Q: The target is a peptidyl-prolyl cis-trans isomerase from Solitalea, and one of its loop arginines stands out, meeting the starting minibinder through both packing and hydrogen bonds.

The target sequence is: MKNLLLFSFLALVLVTSCKKDNYDPLAQQREEERKFNEQLAKDTVIISNFLKQNELPYQRSKEGVYYKIVEPGVGSIVYNATTKIQVKFRALLLDGTVIDESAKDTPVTYTLGDLIAGFQIGVPLIQPGGKVILYIPSGYVFGTRAIVDNSGKQIAPPNSNFIFELELVQAI

The starting binder is: MLSEPFFLYLQFNVAYRAYVRRKGLSPEDEKVLRPSDVIKALIQLRALYREERERERERERERERERE

Co-folded model of the target and the binder:
Amino acid sequence: MKNLLLFSFLALVLVTSCKKDNYDPLAQQREEERKFNEQLAKDTVIISNFLKQNELPYQRSKEGVYYKIVEPGVGSIVYNATTKIQVKFRALLLDGTVIDESAKDTPVTYTLGDLIAGFQIGVPLIQPGGKVILYIPSGYVFGTRAIVDNSGKQIAPPNSNFIFELELVQAI
Amino acid sequence: MLSEPFFLYLQFNVAYRAYVRRKGLSPEDEKVLRPSDVIKALIQLRALYREERERERERERERERERE
């Protein structure tokens, strides 16, 4: 009698005490955020060292985007997520490799809230007609994604920091 | 409102996954970008995702009209 009750109690305790859910969406999101912030700290060191070593003038946004305003532009636009903008840009790695650039003749209209974090932080630093150089941590651009050419060759590694040379043509 | 860079990072990941799937590409293509996609990934992926959601809503409204 006692051994049977003890055995049943022990089996119940083992079932409840060994419950490990290996998949937890909230825990997974917190781990992703930890990795994001860890990489941001690494990128901040890389970018600040790059700027100092090359004696480049810069300011730093509260979010951690480094920048140099080349031309402030003219206007008093109050930016929000629905602001329409026309931009020209050139995207480079820190080593100067050009990854892409906008077409020369036809600026494209974008909605500010639809853009990557680097642009949503960077565009409001200037007014129409303005030009800014942005030095952007990888998590505010493409994150852990590498850039590959059509043959599959890597042209930018995961966690690449970017320079964006940005001209704000118009904002509405 | 807080610009929540981590939140924007998550939204970018969702939008890019949807784009890759819409193009019929493999799950491994979700881990890379191609040069032809750089402009879209930089500037427009959430707009494309939002446009796809709006197309879904329009199809739903058409189905409702057809039942009459």

How do they fit together?

A: All structures and binding effects here are predictions, not measurements. That arginine is target R145. The binder's first helix runs past it, a short strand pairs with target A146 and V148, and the third helix meets a hydrophobic patch around target F89.

Q: The first variant is F6L/Y16K/R46Y/R50Y, or, with arrows, F6->L/Y16->K/R46->Y/R50->Y. Binder F6 lies against target Q29, E32, E33 and F36, Y16 against R145, and both arginines against D114. What happens?

A: Predicted binding is much weaker, with no reliable pose. Losing the positive charges beside D114 may contribute.

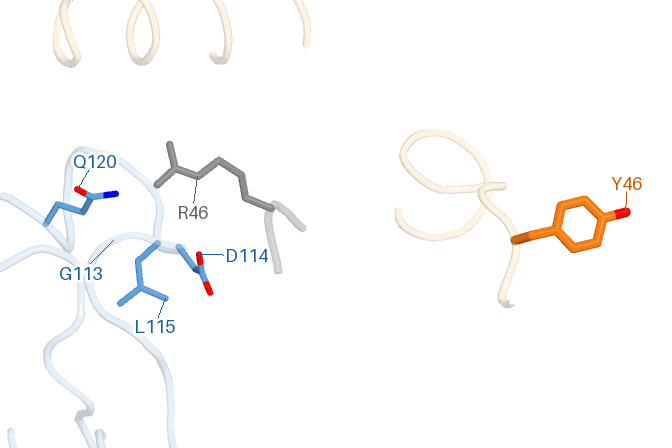
R46->Y is overlaid on the earlier pose near target G113 and D114, with the old side chain gray, the new orange and target residues blue. In every panel, a dashed line is a polar contact in that particular model; the text counts only contacts that most of the models share.

Q: What about F6->Q/L42->F/Q44->A/A47->I? Binder L42 sits among target F89, I116, F142 and F164, while Q44 and A47 make little contact.

A: Predicted affinity is far lower, and the placement is uncertain. Phenylalanine might crowd that pocket, or glutamine might poorly replace the F6 ring.

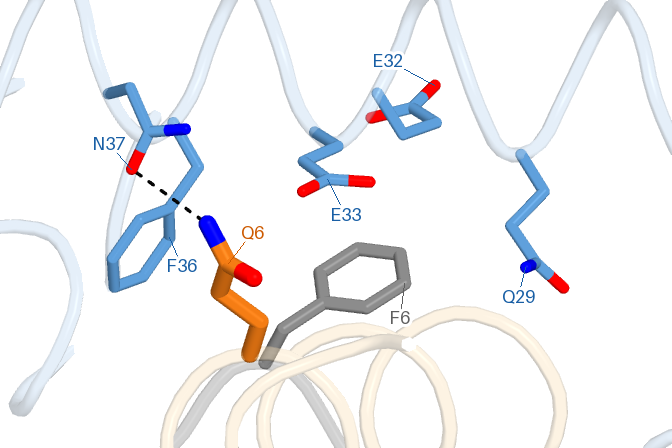
F6->Q is shown with target Q29, E32, E33 and F36.

Q: And N13->D/Y16->A/R34->K/A41->S? Binder N13 and Y16 engage target R145, R34 grazes D149, and A41 touches F142.

A: The set is predicted to be very harmful. No dependable pose emerges, though stripping tyrosine from beside R145 is a plausible cost.

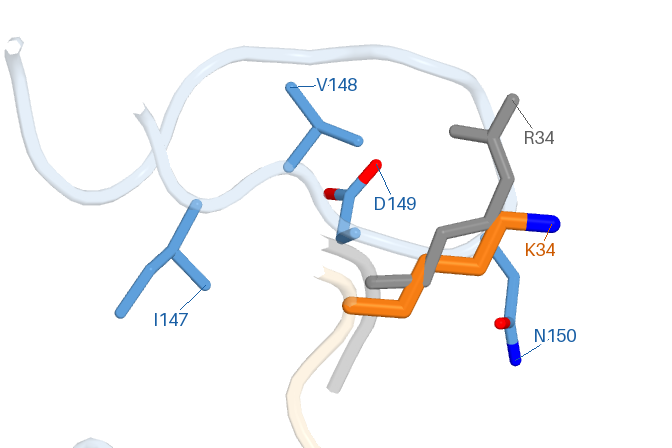
R34->K appears beside target V148, D149 and N150.

Q: F6->I/E30->G changes the ring against target F36 and a residue with a backbone hydrogen bond to target R145. How does it fare?

A: It is predicted to weaken binding greatly, leaving the pose unresolved. Glycine may loosen the second helix, and isoleucine may fit less well than a flat ring.

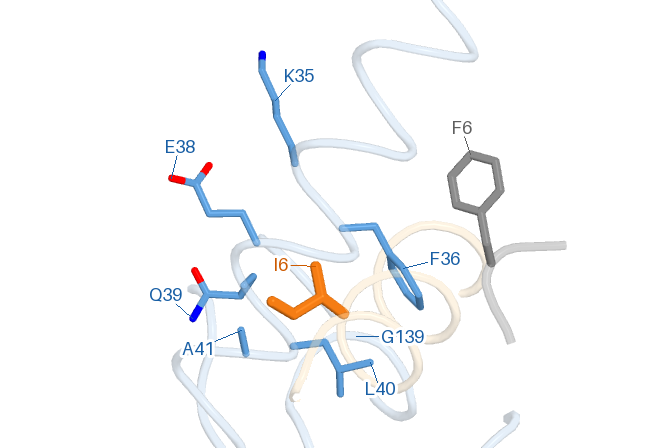
F6->I is overlaid on the earlier pose near target F36 and Q39.

Q: In L2->F/A41->L/I43->L, binder L2 starts without a steady partner, A41 touches target F142, and I43 touches Y110 and L115. The result?

A: Predicted affinity is higher, making this the current lead. The pose shifts, and F2 nestles against target Y79, N80, A81, L112 and Q120. Binder L43 meets target V108, L41 has no steady contact, and R50 loses its salt bridge. The new ring plausibly anchors the N-terminal loop, though no swap is tested alone.

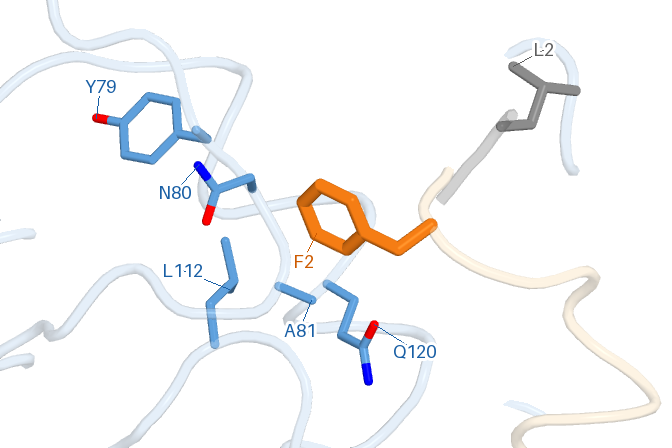
L2->F is shown near target Y79, L112 and Q120, with the old binder overlaid on the new pose.

Q: From that lead, what does F2->Q/L8->T do? It replaces the new ring and a leucine resting on target A117 and Q120.

A: Predicted binding is far weaker, without a trustworthy pose. Both polar replacements probably give up hydrophobic packing.

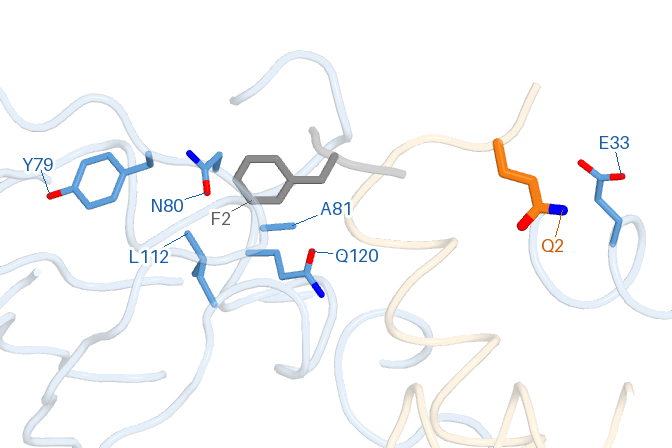
F2->Q is overlaid on the earlier pose near target Y79 and L112.

Q: And E30->P/K31->A, where the binder makes backbone hydrogen bonds with target R145 and A146?

A: This is predicted to be very harmful, and the arrangement is unclear. Proline lacks an amide hydrogen and may distort the approach to the strand.

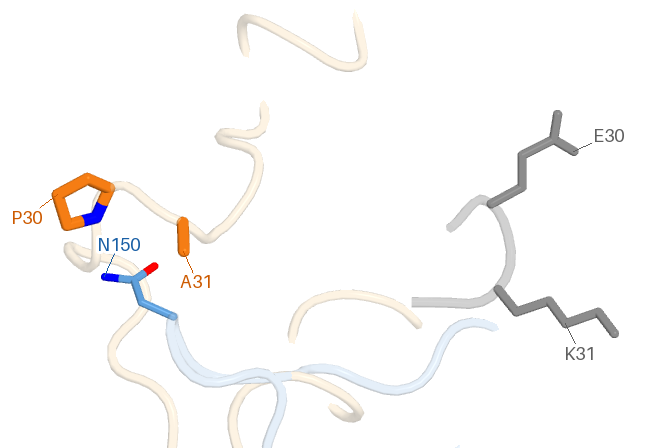
E30->P/K31->A is overlaid on the earlier pose near target N150.

Q: What of V32->E/L33->W/R67->Q? Binder V32 leans on target V148, L33 on F142 and R145, and R67 has no steady partner.

A: Predicted affinity is much lower, with no settled pose. Added charge and bulk could disrupt the strand pairing.

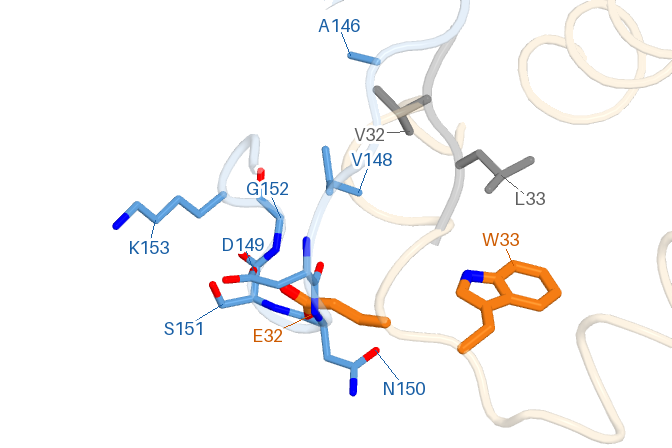
V32->E/L33->W is overlaid on the earlier pose near target A146 and V148.

Q: How about F2->L/P5->A/P35->A/L43->V? Binder F2 occupies the target's Y79 patch, P5 touches E63 and Y140, P35 touches D100 and I147, and L43 touches V108.

A: It is predicted to weaken binding sharply. The binder shifts, and although A35 gains a backbone hydrogen bond with target V148, L2 leaves the Y79 patch. That lost anchor may be part of the cost.

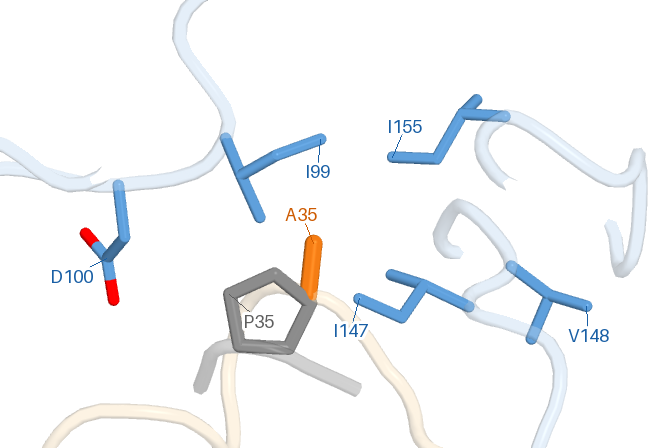
P35->A is shown with target D100, I147 and V148.

Q: In I39->L/R46->N, binder I39 only brushes target V108 and Y110, while R46 forms a salt bridge with D114. What follows?

A: Predicted binding is weaker. L39 reaches target F89 and D100, but N46 touches D114 without pairing charges, which may outweigh that gain.

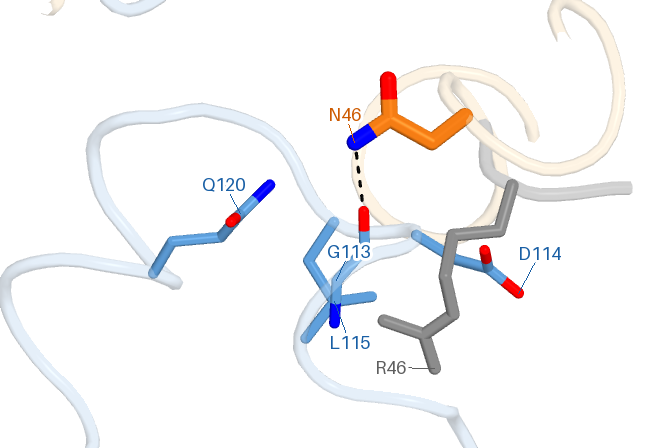
R46->N is shown near target D114, with the old binder overlaid on the new pose.

Q: And F2->A/L8->Y/Y16->Q, at the contacts with target Y79, A117 and R145 respectively?

A: Predicted affinity is far lower, and no pose is convincing. Two aromatic contacts are removed, and tyrosine may be too large at position 8.

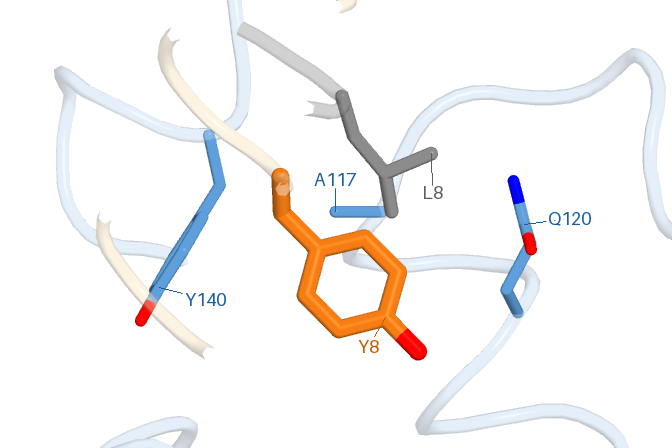
L8->Y appears with target A117, Q120 and Y140.

Q: L10->R/L33->I alters a leucine on target Q29 and the strand leucine on target F142 and R145. What is the effect?

A: The pair is predicted to be helpful and becomes the current lead. R10 hydrogen-bonds to target Q29 and forms a salt bridge with E32. I33 keeps the strand pairing and adds target I147. Either charge complementarity or isoleucine's preference for strands could explain it.

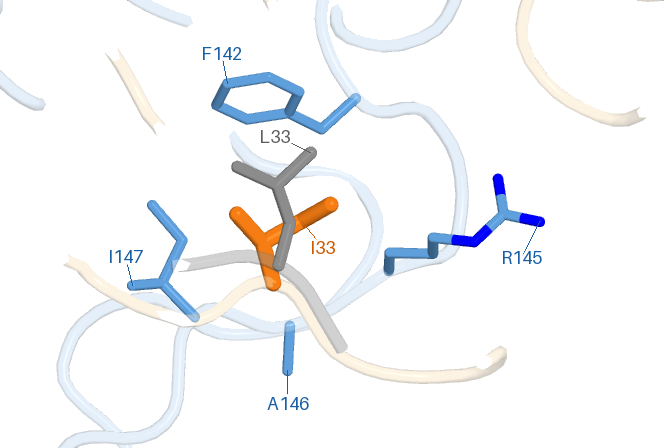
L33->I is shown with target F142, R145, A146 and I147.

Q: What about F7->Q/P35->A/K40->I/L43->F? Binder F7 and K40 make little contact, P35 touches target I147, V148 and D149, and L43 now meets F89, Y110, L115 and F119.

A: Predicted binding is stronger, so this variant takes over as the current lead. F43 keeps those partners and adds target V87, while A35 makes a backbone hydrogen bond with V148. A fuller pocket and a freed backbone amide may both help, though A35 also appeared in a losing variant.

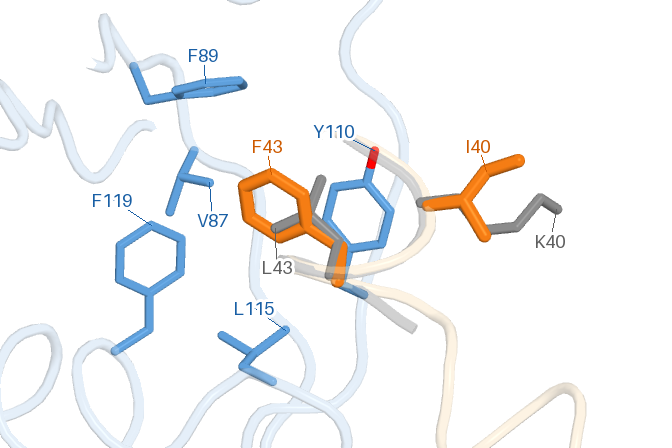
K40->I/L43->F is shown with target V87, F89, Y110, L115 and F119.

Q: And F12->L/A35->D/L41->V? Binder F12 touches target I116 and F142, A35 bonds to V148, and L41 now rests on F142.

A: These swaps are predicted to be very harmful, with no reliable placement. Smaller side chains may uncover F142, and aspartate may be repelled by target D100 or D149.

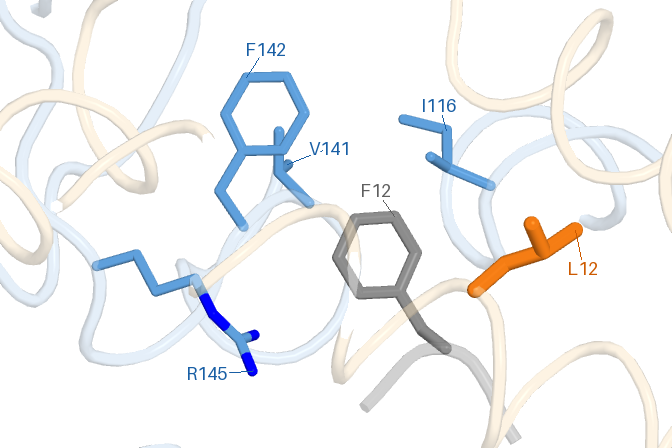
F12->L is overlaid on the earlier pose near target I116 and F142.

Q: I33->R/R46->Q changes the strand's contact with target F142, R145 and I147, plus a helix contact with D114. How does it do?

A: Predicted affinity is much lower, and the pose is undetermined. Arginine probably suits neither the hydrophobic surface nor the positive R145.

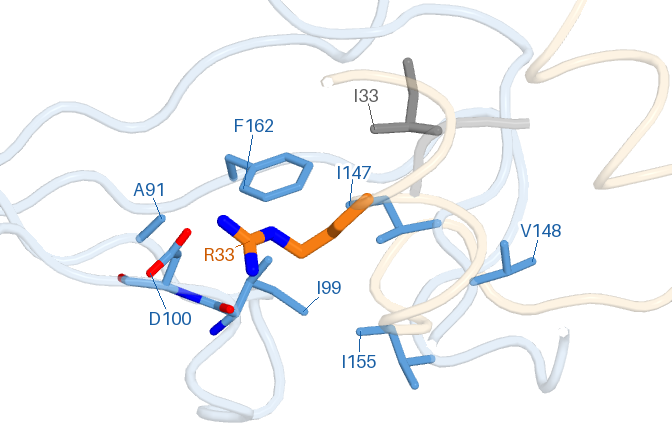
I33->R is overlaid on the earlier pose near target D100, I147 and V148.

Q: What of F6->L/R50->H? Binder F6 still spans target Q29, E32, E33 and F36, and R50 again pairs with D114.

A: It is predicted to weaken binding. L6 keeps only E33 and F36, and H50 has no steady partner, suggesting losses in both packing and charge pairing.

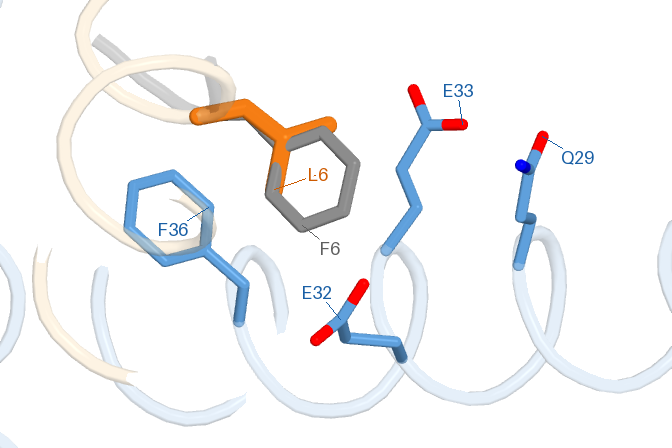
F6->L appears with target Q29, E32, E33 and F36.

Q: How does F2->Y/R10->E/F43->Y compare? These residues meet the target's Y79 patch, Q29 and E32, and the F89 pocket respectively.

A: Predicted binding is weaker. Y2 loses its patch and E10 merely grazes Q29, while Y43 keeps the same neighbors. The hydroxyl at position 2 may fit poorly, and glutamate may repel target E32.

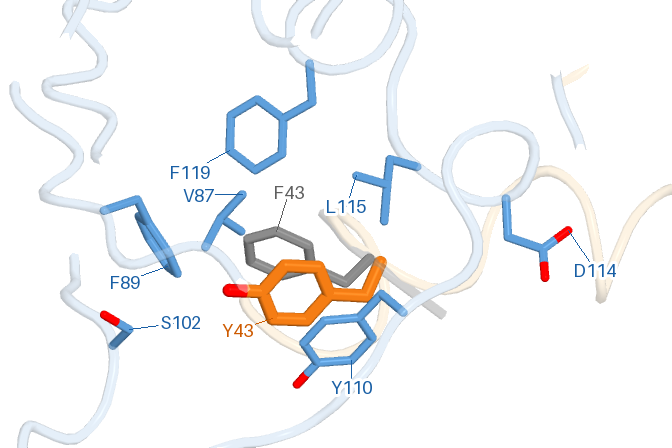
F43->Y is shown with target V87, F89, Y110 and F119.

Q: And L8->M/F12->Y/N13->E/I39->V? Binder L8 touches target A117 and Q120, F12 touches I116 and F142, N13 bonds to R145, and I39 meets F89 and D100.

A: The combination is predicted to be harmful. M8 keeps its partners and E13 gains a salt bridge with R145, but Y12 loses F142, V39 loses D100, and binder F2 moves off much of its patch. The lost packing may outweigh the new charge pair.

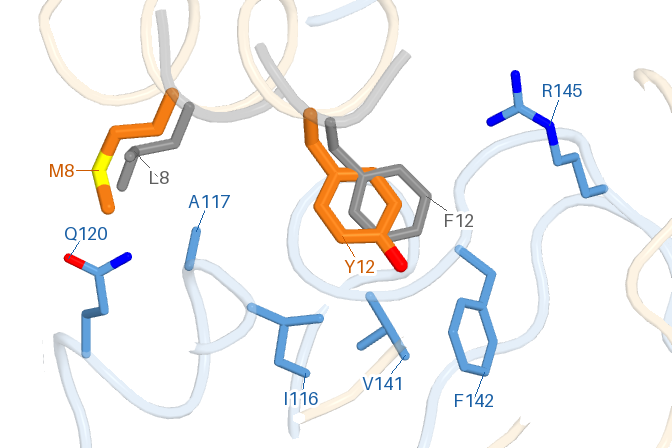
L8->M/F12->Y is shown with target I116, A117, Q120 and F142.

Q: F2->I/F12->L replaces the rings at the target's Y79 patch and at I116 and F142. What happens?

A: Predicted affinity is lower. I2 retains only target Q120, and L12 only F142, so these aliphatic side chains seem unable to span the same surfaces.

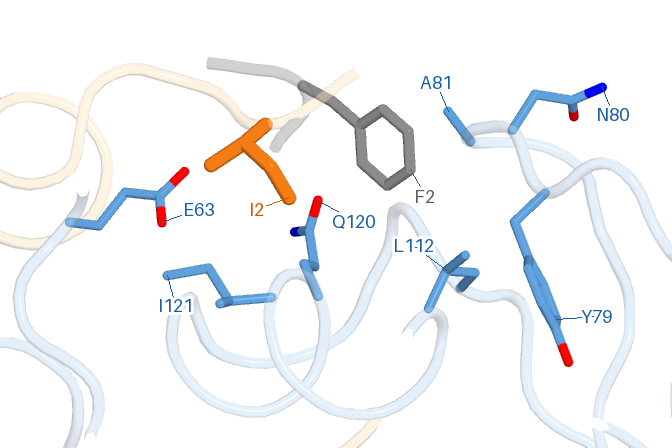
F2->I appears with target Y79, L112 and Q120.

Q: Which design comes out best overall?

A: The one carrying L2->F/F7->Q/L10->R/L33->I/P35->A/K40->I/A41->L/I43->F. Its predicted binding is far stronger than the starting binder's, and its interface is modelled with confidence.

Its sequence is: MFSEPFQLYRQFNVAYRAYVRRKGLSPEDEKVIRASDVIILLFQLRALYREERERERERERERERERE

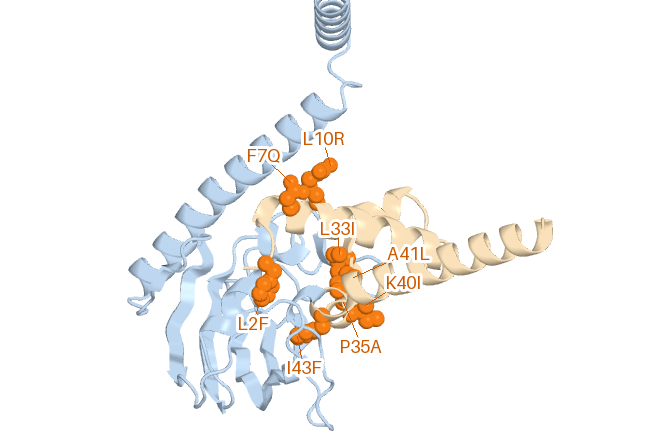
The whole final complex shows the target in pale blue, the binder in pale orange, and side chains that differ from the start as orange spheres.

Q: What does this target want from a binder?

A: The swaps come in groups, so individual roles are inferred. The predictions favor phenylalanine at binder positions 2, 6, 12 and 43, facing target Y79, F36, F142 and F89 respectively, with leucine at 8 and 42. They favor a hydrophobic, branched strand at 32 and 33, paired with target A146 and V148 and extended by alanine at 35. Around that core, they favor arginine at 10 for target E32 and at 46 and 50 for D114, with binder N13, Y16 and E30 attending R145. They disfavor shrinking the rings or making them more polar, putting charge or bulk into the strand, placing glycine or proline at 30, and removing those arginines.